# Mutating a Minibinder Against a Paracoccaceae Carrier Domain

The target is a carrier domain-containing protein from Paracoccaceae.

Target sequence: MTKLDADQVIAWTTKYLTDFLDLPPEAFDLDAEFAALGLDSVDSVIIGGAFEETFNCEIDATLFLRNANLRSLIDDLRQSGLVA

Starting binder sequence: QDDDDDKIAYARRFLRKFIAQAKDNEDDDEDYEDIKDFLIDIIDSLIKKLEKDDDADDDLIEKLESLEPKVENGVDDSESLADAIEEFIDILAD

The two are predicted to dock like this:
Amino acid sequence: MTKLDADQVIAWTTKYLTDFLDLPPEAFDLDAEFAALGLDSVDSVIIGGAFEETFNCEIDATLFLRNANLRSLIDDLRQSGLVA
Amino acid sequence: QDDDDDKIAYARRFLRKFIAQAKDNEDDDEDYEDIKDFLIDIIDSLIKKLEKDDDADDDLIEKLESLEPKVENGVDDSESLADAIEEFIDILAD
Repeated sequence: MTKLDADQVIAWTTKYLTDFLDLPPEAFDLDAEFAALGLDSVDSVIIGGAFEETFNCEIDATLFLRNANLRSLIDDLRQSGLVA
Repeated sequence: QDDDDDKIAYARRFLRKFIAQAKDNEDDDEDYEDIKDFLIDIIDSLIKKLEKDDDADDDLIEKLESLEPKVENGVDDSESLADAIEEFIDILAD
């Protein structure tokens, strides 16, 4: 019933990735590619689990693996109906 | 508080999600093969991380290197995919 707010997902994911990868907050934007920032496939699985626990939701297991940046990830979540 | 232990716990729980998704998506053949491809990539990524770490457990690396060809050559349906994921989870539990 309750869809996630895109701004909340963006803010959480940005914070998580900057902490996880030890990046400055200013280094991250919607078009920054996860792989270029240093995120690999194992990291993507870890973040997927943290996302579900944080937002108390269920996402596709491949969400972070199939989306190259946060813009693509948000578009994906909107298409699946999880984000407004 | 060990950040690495938390990350492993998240990974193991989320890998069980791959098993459930493979079973739910059996009606869609492409989802099974996509999950297989992601699993291979995840295993390879982990092996590369461990090979860079001088303190890494050689036994863990050997188990993962043994698992990767089993996935590449032995997974041909959702059941064999689930078995492979379960083996990966068991290896991570060690």

The structures and the binding outcomes described here are all computed, and no measured affinity stands behind any of them.

## The N-terminal loop and the start of helix 2

The first candidate carries D3→L. D3 sits in the loop before the binder's helix 1 and has no lasting contact with the target. Applied to the starting sequence, the mutation is predicted to favor binding, so L3 joins the parent sequence. The new leucine only just reaches the target's I46. Swapping a charged side chain for a hydrophobic one near an isoleucine may help a little, though so light a contact is thin evidence.

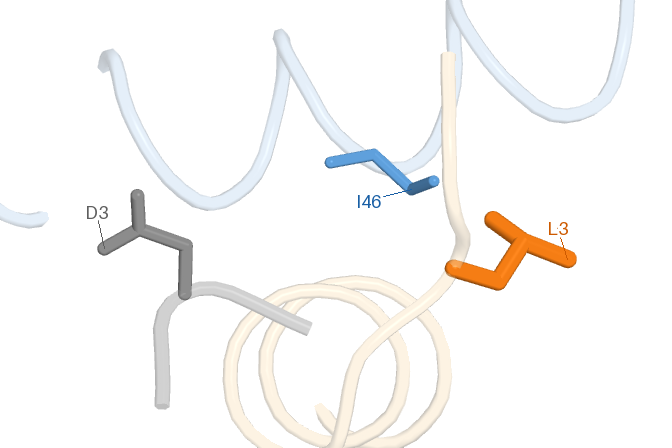
Close-up of D3→L, with the old side chain in gray, the new one in orange and the target's I46 in blue; the old binder is laid onto the new pose. The close-ups each come from a single predicted structure, whose polar contacts are dashed; only those that persist from model to model count as bonds in the text.

The next candidate tests D29→A in helix 2, at another position that does not touch the target. Predicted engagement of the target persists unchanged, and D29 stays in the parent sequence. A29 makes no contact either. Elsewhere, the binder's K17 gains a salt bridge with the target's E58, but this brings no predicted benefit. A neutral result is what one might expect where neither side chain meets the target.

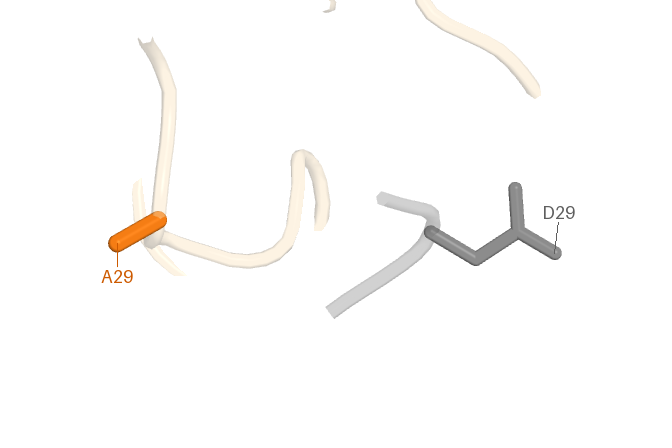
Close-up of D29→A, with the old binder laid onto the new pose; no target residue is close enough to be drawn.

## The facing sides of helices 1 and 2

Now two buried positions change together: F14→Y in helix 1 and I42→Y in helix 2. In the parent sequence, F14 lies against the target's V45, G48, G49, E52, I59 and A61, while I42 rests on S41, V42 and V45. With both mutations, the binder is predicted to bind the target far less tightly, and the parent sequence stands. The model does not settle on a trustworthy arrangement, so the new contacts cannot be read. Tyrosine is much bulkier than isoleucine, which may be a problem at position 42, but this pair alone cannot separate the two changes.

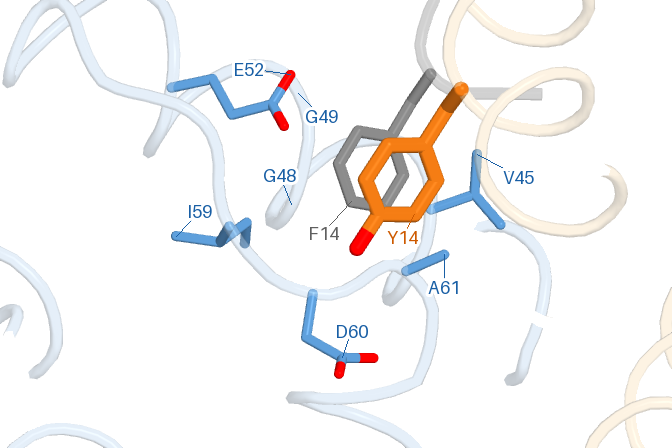
Close-up of F14→Y, with the target's V45, G48, G49, E52, I59, D60 and A61.

Further along helix 1, the next candidate combines K17→M and F18→I. K17 forms a salt bridge with the target's E52, lies along that same residue and hydrogen-bonds to the backbone of I59. F18 covers A61, T62 and L65. Together the mutations are predicted to disfavor binding, and neither is kept. M17 and I18 now both touch only A61. The binder's Y10 also loses its hydrogen bond to E53, and S45 loses contacts with S41 and V42, while R13 gains contact with E52 and E53. With so much shifting at once, the contacts do not show which change matters most.

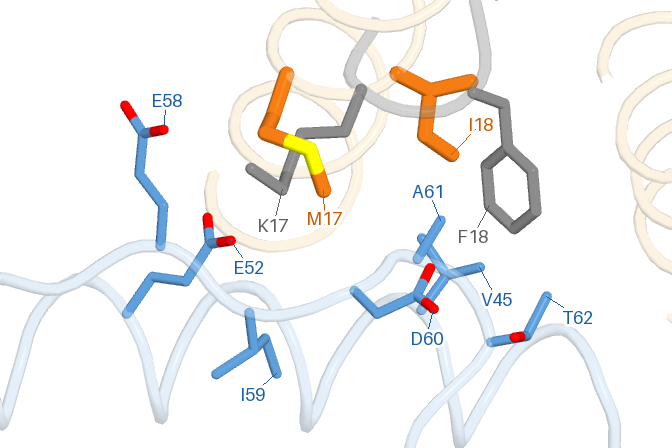
Close-up of K17→M and F18→I, with the target's V45, E52, E58, I59, D60, A61 and T62.

F14→Y returns in the next candidate, this time with D41→E and I42→A in helix 2. F14 and I42 have the contacts already described, and D41 lies at the margin of the target's S41. Predicted engagement of the target wanes, so all three original residues remain. Y14 keeps every contact of the phenylalanine and adds hydrogen bonds to the backbone of D60 and A61. E41 gains a hydrogen bond to the target's S41. A42, however, touches only S41, having lost V42 and V45. The smaller hydrophobic surface of alanine is a likely contributor, though the three changes are not tested apart.

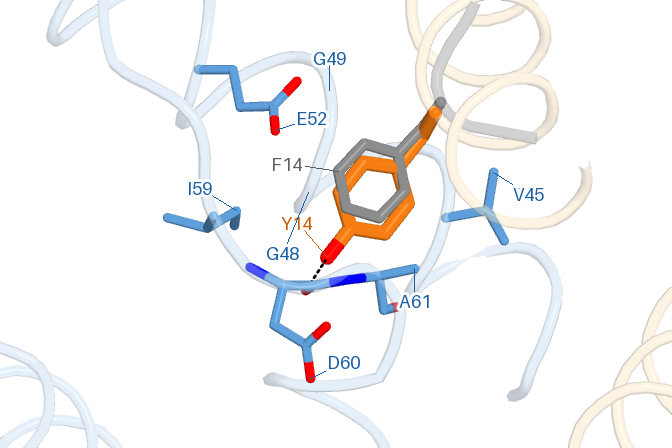
Close-up of F14→Y, with the target's V45, G48, G49, E52, I59, D60 and A61.

The next candidate pairs K7→R with F18→W, both in helix 1. K7 lies against the target's F20 and I46, and F18 against A61, T62 and L65. With these mutations, the binder is predicted to bind the target less tightly, and the parent sequence is unchanged. Yet R7 and W18 keep all the old contacts, and W18 adds a hydrogen bond to the backbone of A61. The visible losses are elsewhere: Y10 leaves A50, and S45 leaves V42. The contacts do not fully explain this result.

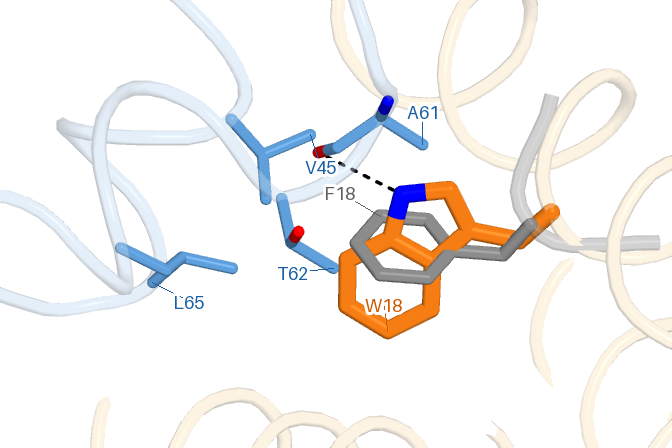
Close-up of F18→W, with the target's V45, A61, T62 and L65.

Three mutations come next: Q1→S in the loop, F14→S in helix 1 and S45→D in helix 2. Q1 grazes the target's F20, and F14 has its broad hydrophobic contact. S45 hydrogen-bonds to D40 and to the backbone of V42, and also touches S41. The combination is predicted to favor binding, and all three mutations enter the parent sequence.

S1 makes no lasting contact. S14 gives up most of the phenylalanine's contacts, keeping V45 and hydrogen-bonding to the backbone of V45 and G49. D45 sits close to D40, a pairing of like charges, but hydrogen-bonds to both the side chain and the backbone of the target's S41. Those new polar contacts may offset the repulsion. K17 also regains a salt bridge with E58, so the gain belongs to the set rather than to any one change.

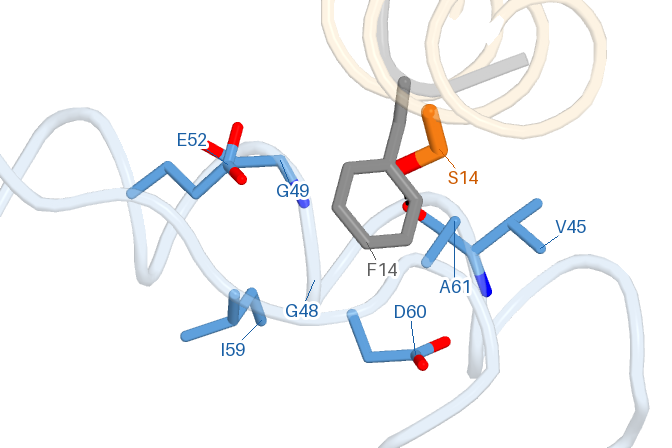
Close-up of F14→S, with the target's V45, G48, G49, E52, I59, D60 and A61.

## The end of helix 1, near D60

Q21 hydrogen-bonds to the target's D60 and to the backbone of A61. The candidate here has a single mutation, Q21→R, and its predicted engagement of the target is unchanged. Glutamine therefore stays. R21 forms a salt bridge with D60 and a hydrogen bond to T62, but its positive charge also lies close to the target's R66. Attraction on one side and repulsion on the other may roughly cancel.

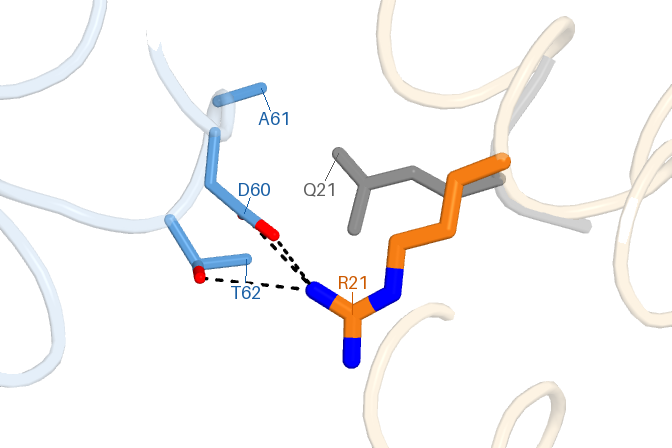
Close-up of Q21→R, with the target's D60, A61 and T62.

The same Q21→R now appears with R13→N in helix 1 and F38→L in helix 2. R13 forms a salt bridge with the target's E52 and also touches G49; F38 covers T62 and L65. This time the binder is predicted to bind the target less tightly, and none of the three mutations is retained. R21 again pairs with D60 near R66. N13 reaches nothing on the target, and L38 keeps L65 but loses T62. Since Q21→R alone is predicted to be neutral, the other two changes are the likelier source, and the lost charge pairing at position 13 is a plausible part of it.

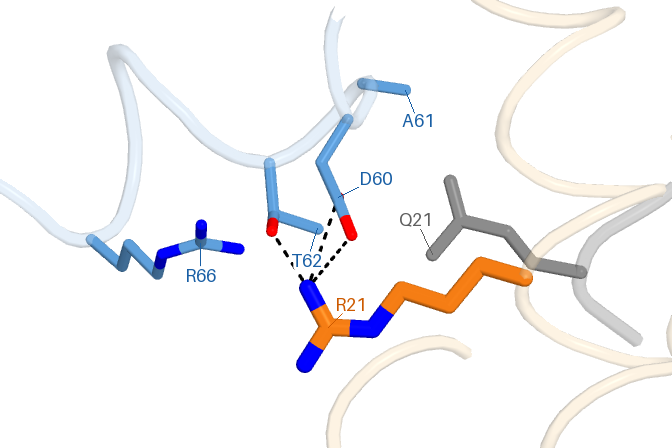
Close-up of Q21→R, with the target's D60, A61, T62 and R66.

## Helix 1 against I46, V45 and G49

Y10→I and S14→Q change neighboring turns of helix 1. Y10 touches the target's I46, G49, A50 and E53 and hydrogen-bonds to E53. S14 touches V45 and hydrogen-bonds to the backbone of V45 and G49. Applied to the parent sequence, the pair is predicted to favor binding, and both mutations are carried forward.

I10 keeps I46 and G49 but gives up A50 and E53. Q14 rests on V45 and G49 without the serine's hydrogen bonds. Meanwhile, R13 gains a salt bridge with E53 and a hydrogen bond to the backbone of G49. A hydrophobic isoleucine suits the target's I46, and that may contribute, but the pair is not separated.

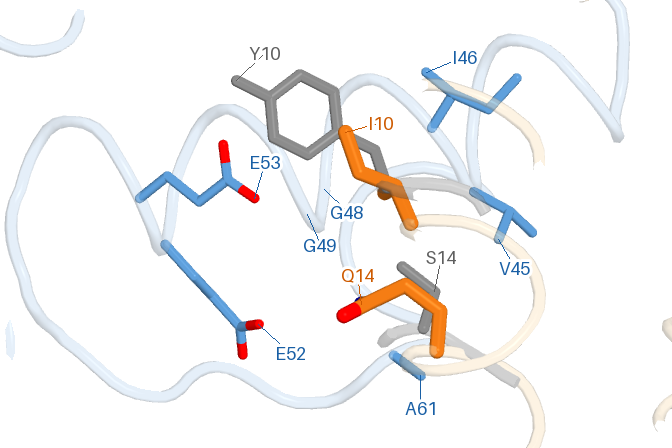
Close-up of Y10→I and S14→Q, with the target's V45, I46, G48, G49, E52, E53 and A61.

## Helix 2 beside D40, S41 and D43

D41→S is tried alone. In the parent sequence, the backbone of the binder's D41 hydrogen-bonds to the target's S41. Predicted engagement of the target holds steady, so aspartate remains. The binder's new serine makes the same backbone hydrogen bond. Because the contact does not depend on the side chain, it makes sense that this exchange costs little.

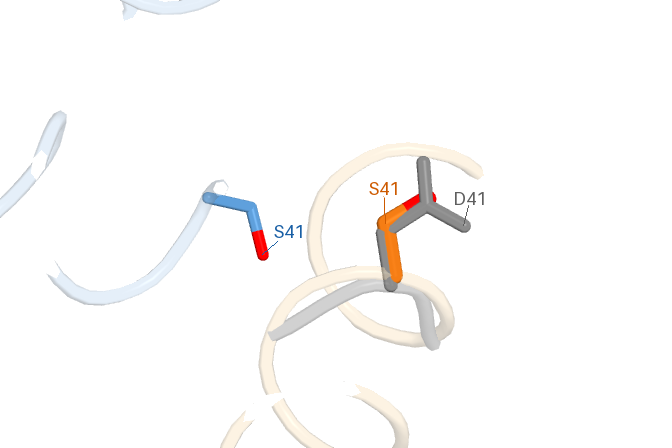
Close-up of D41→S, with the target's S41.

The next candidate joins Q14→E and F18→Y in helix 1 with K49→E in helix 2. Q14 touches the target's V45 and G49, and F18 touches A61 and T62. K49 forms salt bridges with D40 and D43 and also lies against V42. With the three mutations, the binder is predicted to bind the target much less tightly, and the parent sequence is left as it was. The model gives no reliable placement for the new side chains. A likely contributor is charge: glutamate at position 49 would replace attraction to two aspartates with repulsion.

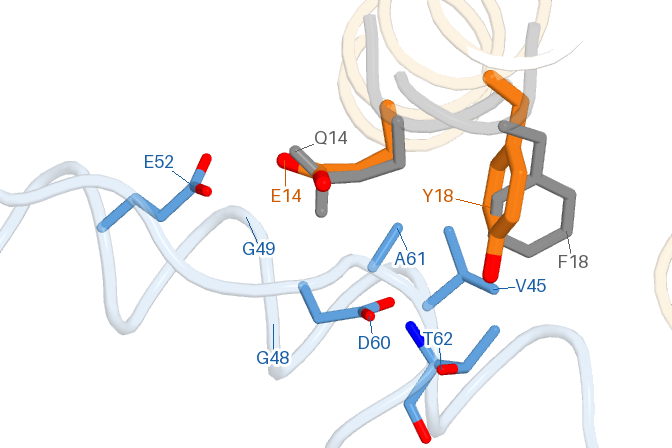
Close-up of Q14→E and F18→Y, with the target's V45, G48, G49, E52, D60, A61 and T62.

Helix 2 then takes three mutations at once: I42→P, D45→E and K49→R. The backbone of I42 hydrogen-bonds to the target's S41, and its side chain touches S41 and V45. D45 hydrogen-bonds to S41, and K49 pairs with D40 and D43. The combination is predicted to disfavor binding strongly, and none of it is kept.

R49 preserves every contact of the lysine. E45 stays near D40 and loses both hydrogen bonds to S41. P42 loses its backbone hydrogen bond and its contact with V45. Proline fits poorly inside a helix, so it is a strong suspect, though not an isolated one.

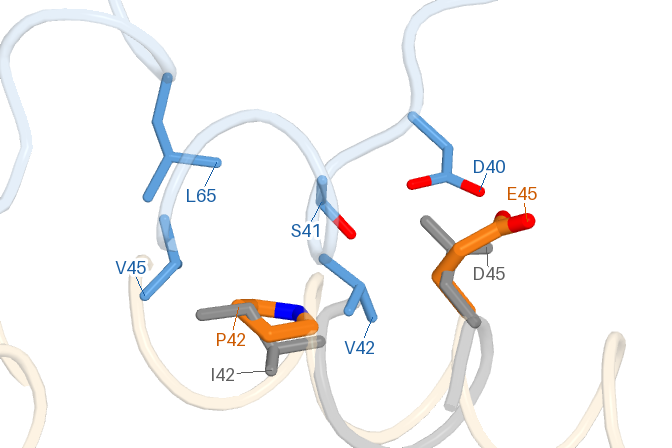
Close-up of D45→E and I42→P, with the target's D40, S41, V42, V45 and L65.

## Helix 1, from K7 to A22

K7→I and R13→N share the next candidate. K7 touches the target's I46, while R13 forms salt bridges with E52 and E53 and hydrogen-bonds to the backbone of G49. Predicted engagement of the target wanes, and lysine and arginine stay in place. I7 keeps the contact with I46, but N13 again reaches nothing. Losing a positive charge that faces two glutamates is the likeliest reason.

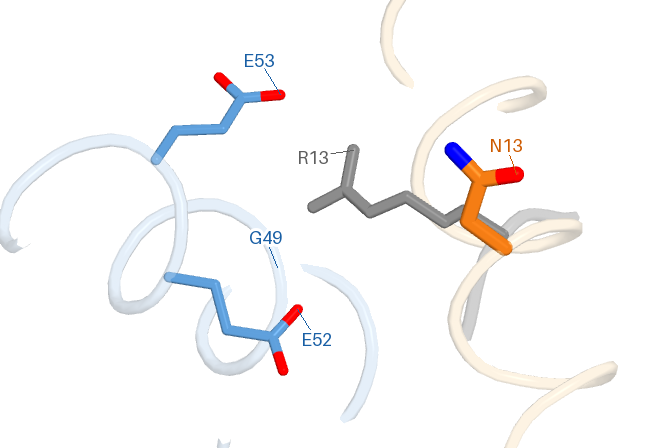
Close-up of R13→N, with the target's G49, E52 and E53.

The following candidate combines A11→L and K17→E in helix 1 with F38→M in helix 2. A11 just meets the target's V45. K17 has a salt bridge with E52 and a hydrogen bond to the backbone of I59, and F38 covers T62, L65 and R66. With these mutations, the binder is predicted to bind the target just as tightly, and the parent sequence does not change. L11 makes fuller contact with V45, and M38 keeps T62 and L65. E17 touches A61 but places a negative charge near E52. The added hydrophobic contact at position 11 may offset that repulsion.

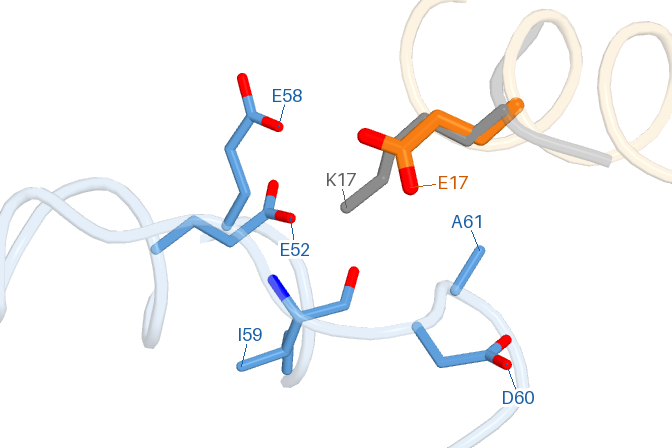
Close-up of K17→E, with the target's E52, E58, I59, D60 and A61.

F18→L and A22→L in helix 1 are now joined by D34→N in helix 2. F18 touches the target's A61 and T62; A22 and D34 touch nothing on it. The set is predicted to favor binding, and all three mutations join the parent sequence. L18 keeps A61 and loses T62, while L22 and N34 remain clear of the target. The contacts do not explain the gain. It may arise within the binder itself, but nothing here shows that directly.

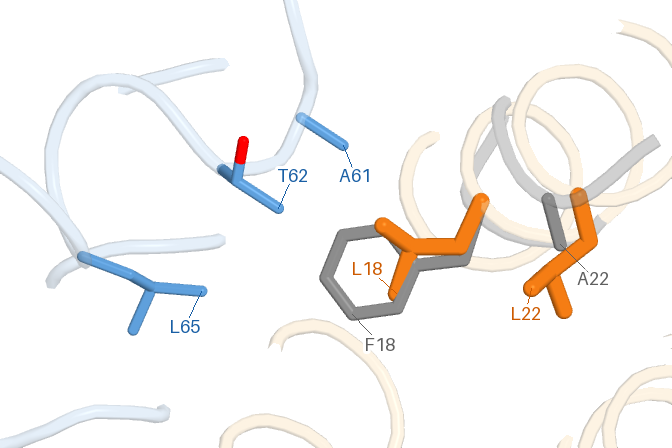
Close-up of F18→L and A22→L, with the target's A61, T62 and L65.

## Position 42 and its neighbors

D41→S returns beside I42→L in helix 2 and D76→V in a loop. The backbones of D41 and I42 both hydrogen-bond to the target's S41, I42 also touches S41 and V45, and D76 is out of contact. Together the mutations are predicted to disfavor binding, so the parent residues stay. The binder's new serine keeps its backbone bond, and V76 touches nothing. L42 adds contact with V42 but loses its backbone hydrogen bond. As D41→S is predicted to be neutral by itself, suspicion falls on I42→L, with D76→V still untested alone.

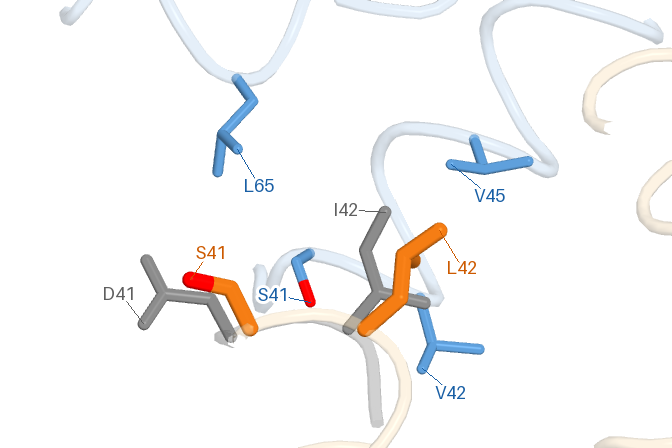
Close-up of I42→L and D41→S, with the target's S41, V42, V45 and L65.

The last candidate carries I42→L alone. Predicted engagement of the target again wanes, and isoleucine stays. L42 now keeps the backbone hydrogen bond to S41 and gains contact with V42. Around it, Q14 loses G49, and F38 exchanges R66 for V45. Leucine and isoleucine are similar in size and hydrophobicity but differ in shape, so a poorer fit is a reasonable inference.

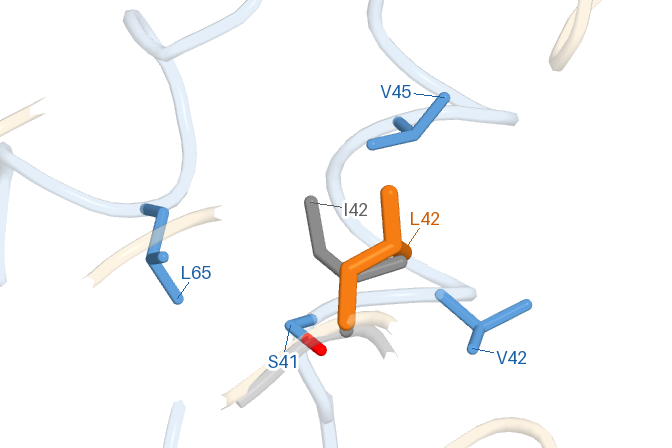
Close-up of I42→L, with the target's S41, V42, V45 and L65.

## The complete interface

The best sequence overall is the one that gained F18→L, A22→L and D34→N. It also carries Q1→S, D3→L, Y10→I, F14→Q and S45→D, and it is predicted to bind far more tightly than the starting binder.

Final binder sequence: SDLDDDKIAIARRQLRKLIAQLKDNEDDDEDYENIKDFLIDIIDDLIKKLEKDDDADDDLIEKLESLEPKVENGVDDSESLADAIEEFIDILAD

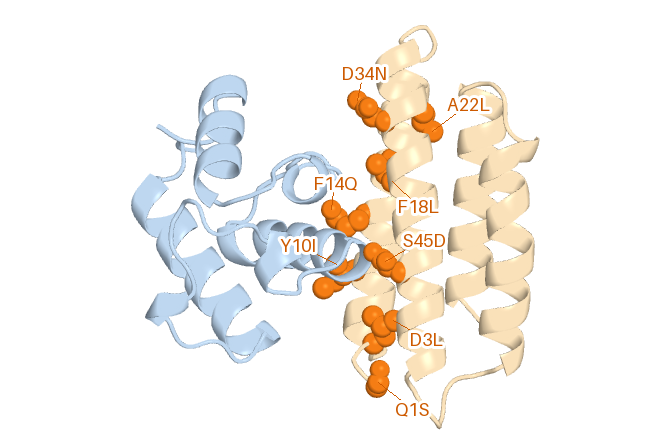
The whole final complex, with the target in pale blue, the binder in pale orange and the side chains that differ from the start shown as orange spheres.

## What this target wants from a binder

The predictions favor two helices that combine modest hydrophobic contacts with well-placed charges. The clearest lesson is at position 42, beside the target's S41 and V45. Isoleucine is preferred there: leucine alone is predicted to be worse, and every candidate with alanine, tyrosine or proline also loses ground, though always in company.

Positive charge suits the positions that face the target's acidic residues. R13 meets E52 and E53, and both candidates with asparagine there are predicted to be weaker. K49 meets D40 and D43, where a negative charge looks risky. The case for K17 is less settled, since one candidate that reverses its charge is predicted to be neutral.

Along helix 1, a large aromatic surface is not essential. The favored sequence has isoleucine at position 10, glutamine at 14 and leucine at 18, although each arrived with other mutations. F38 is worth keeping for its contact with T62 and L65; methionine appears tolerable, while leucine appears only in a weaker combination.

D45 seems useful for its hydrogen bonds to S41, despite sitting near D40. Positions 21 and 41 are more forgiving, as arginine and serine, respectively, are predicted to be neutral there when tested alone. What the predictions advise against is proline or a bulky aromatic at position 42, loss of positive charge at 13, and negative charge facing D40 and D43.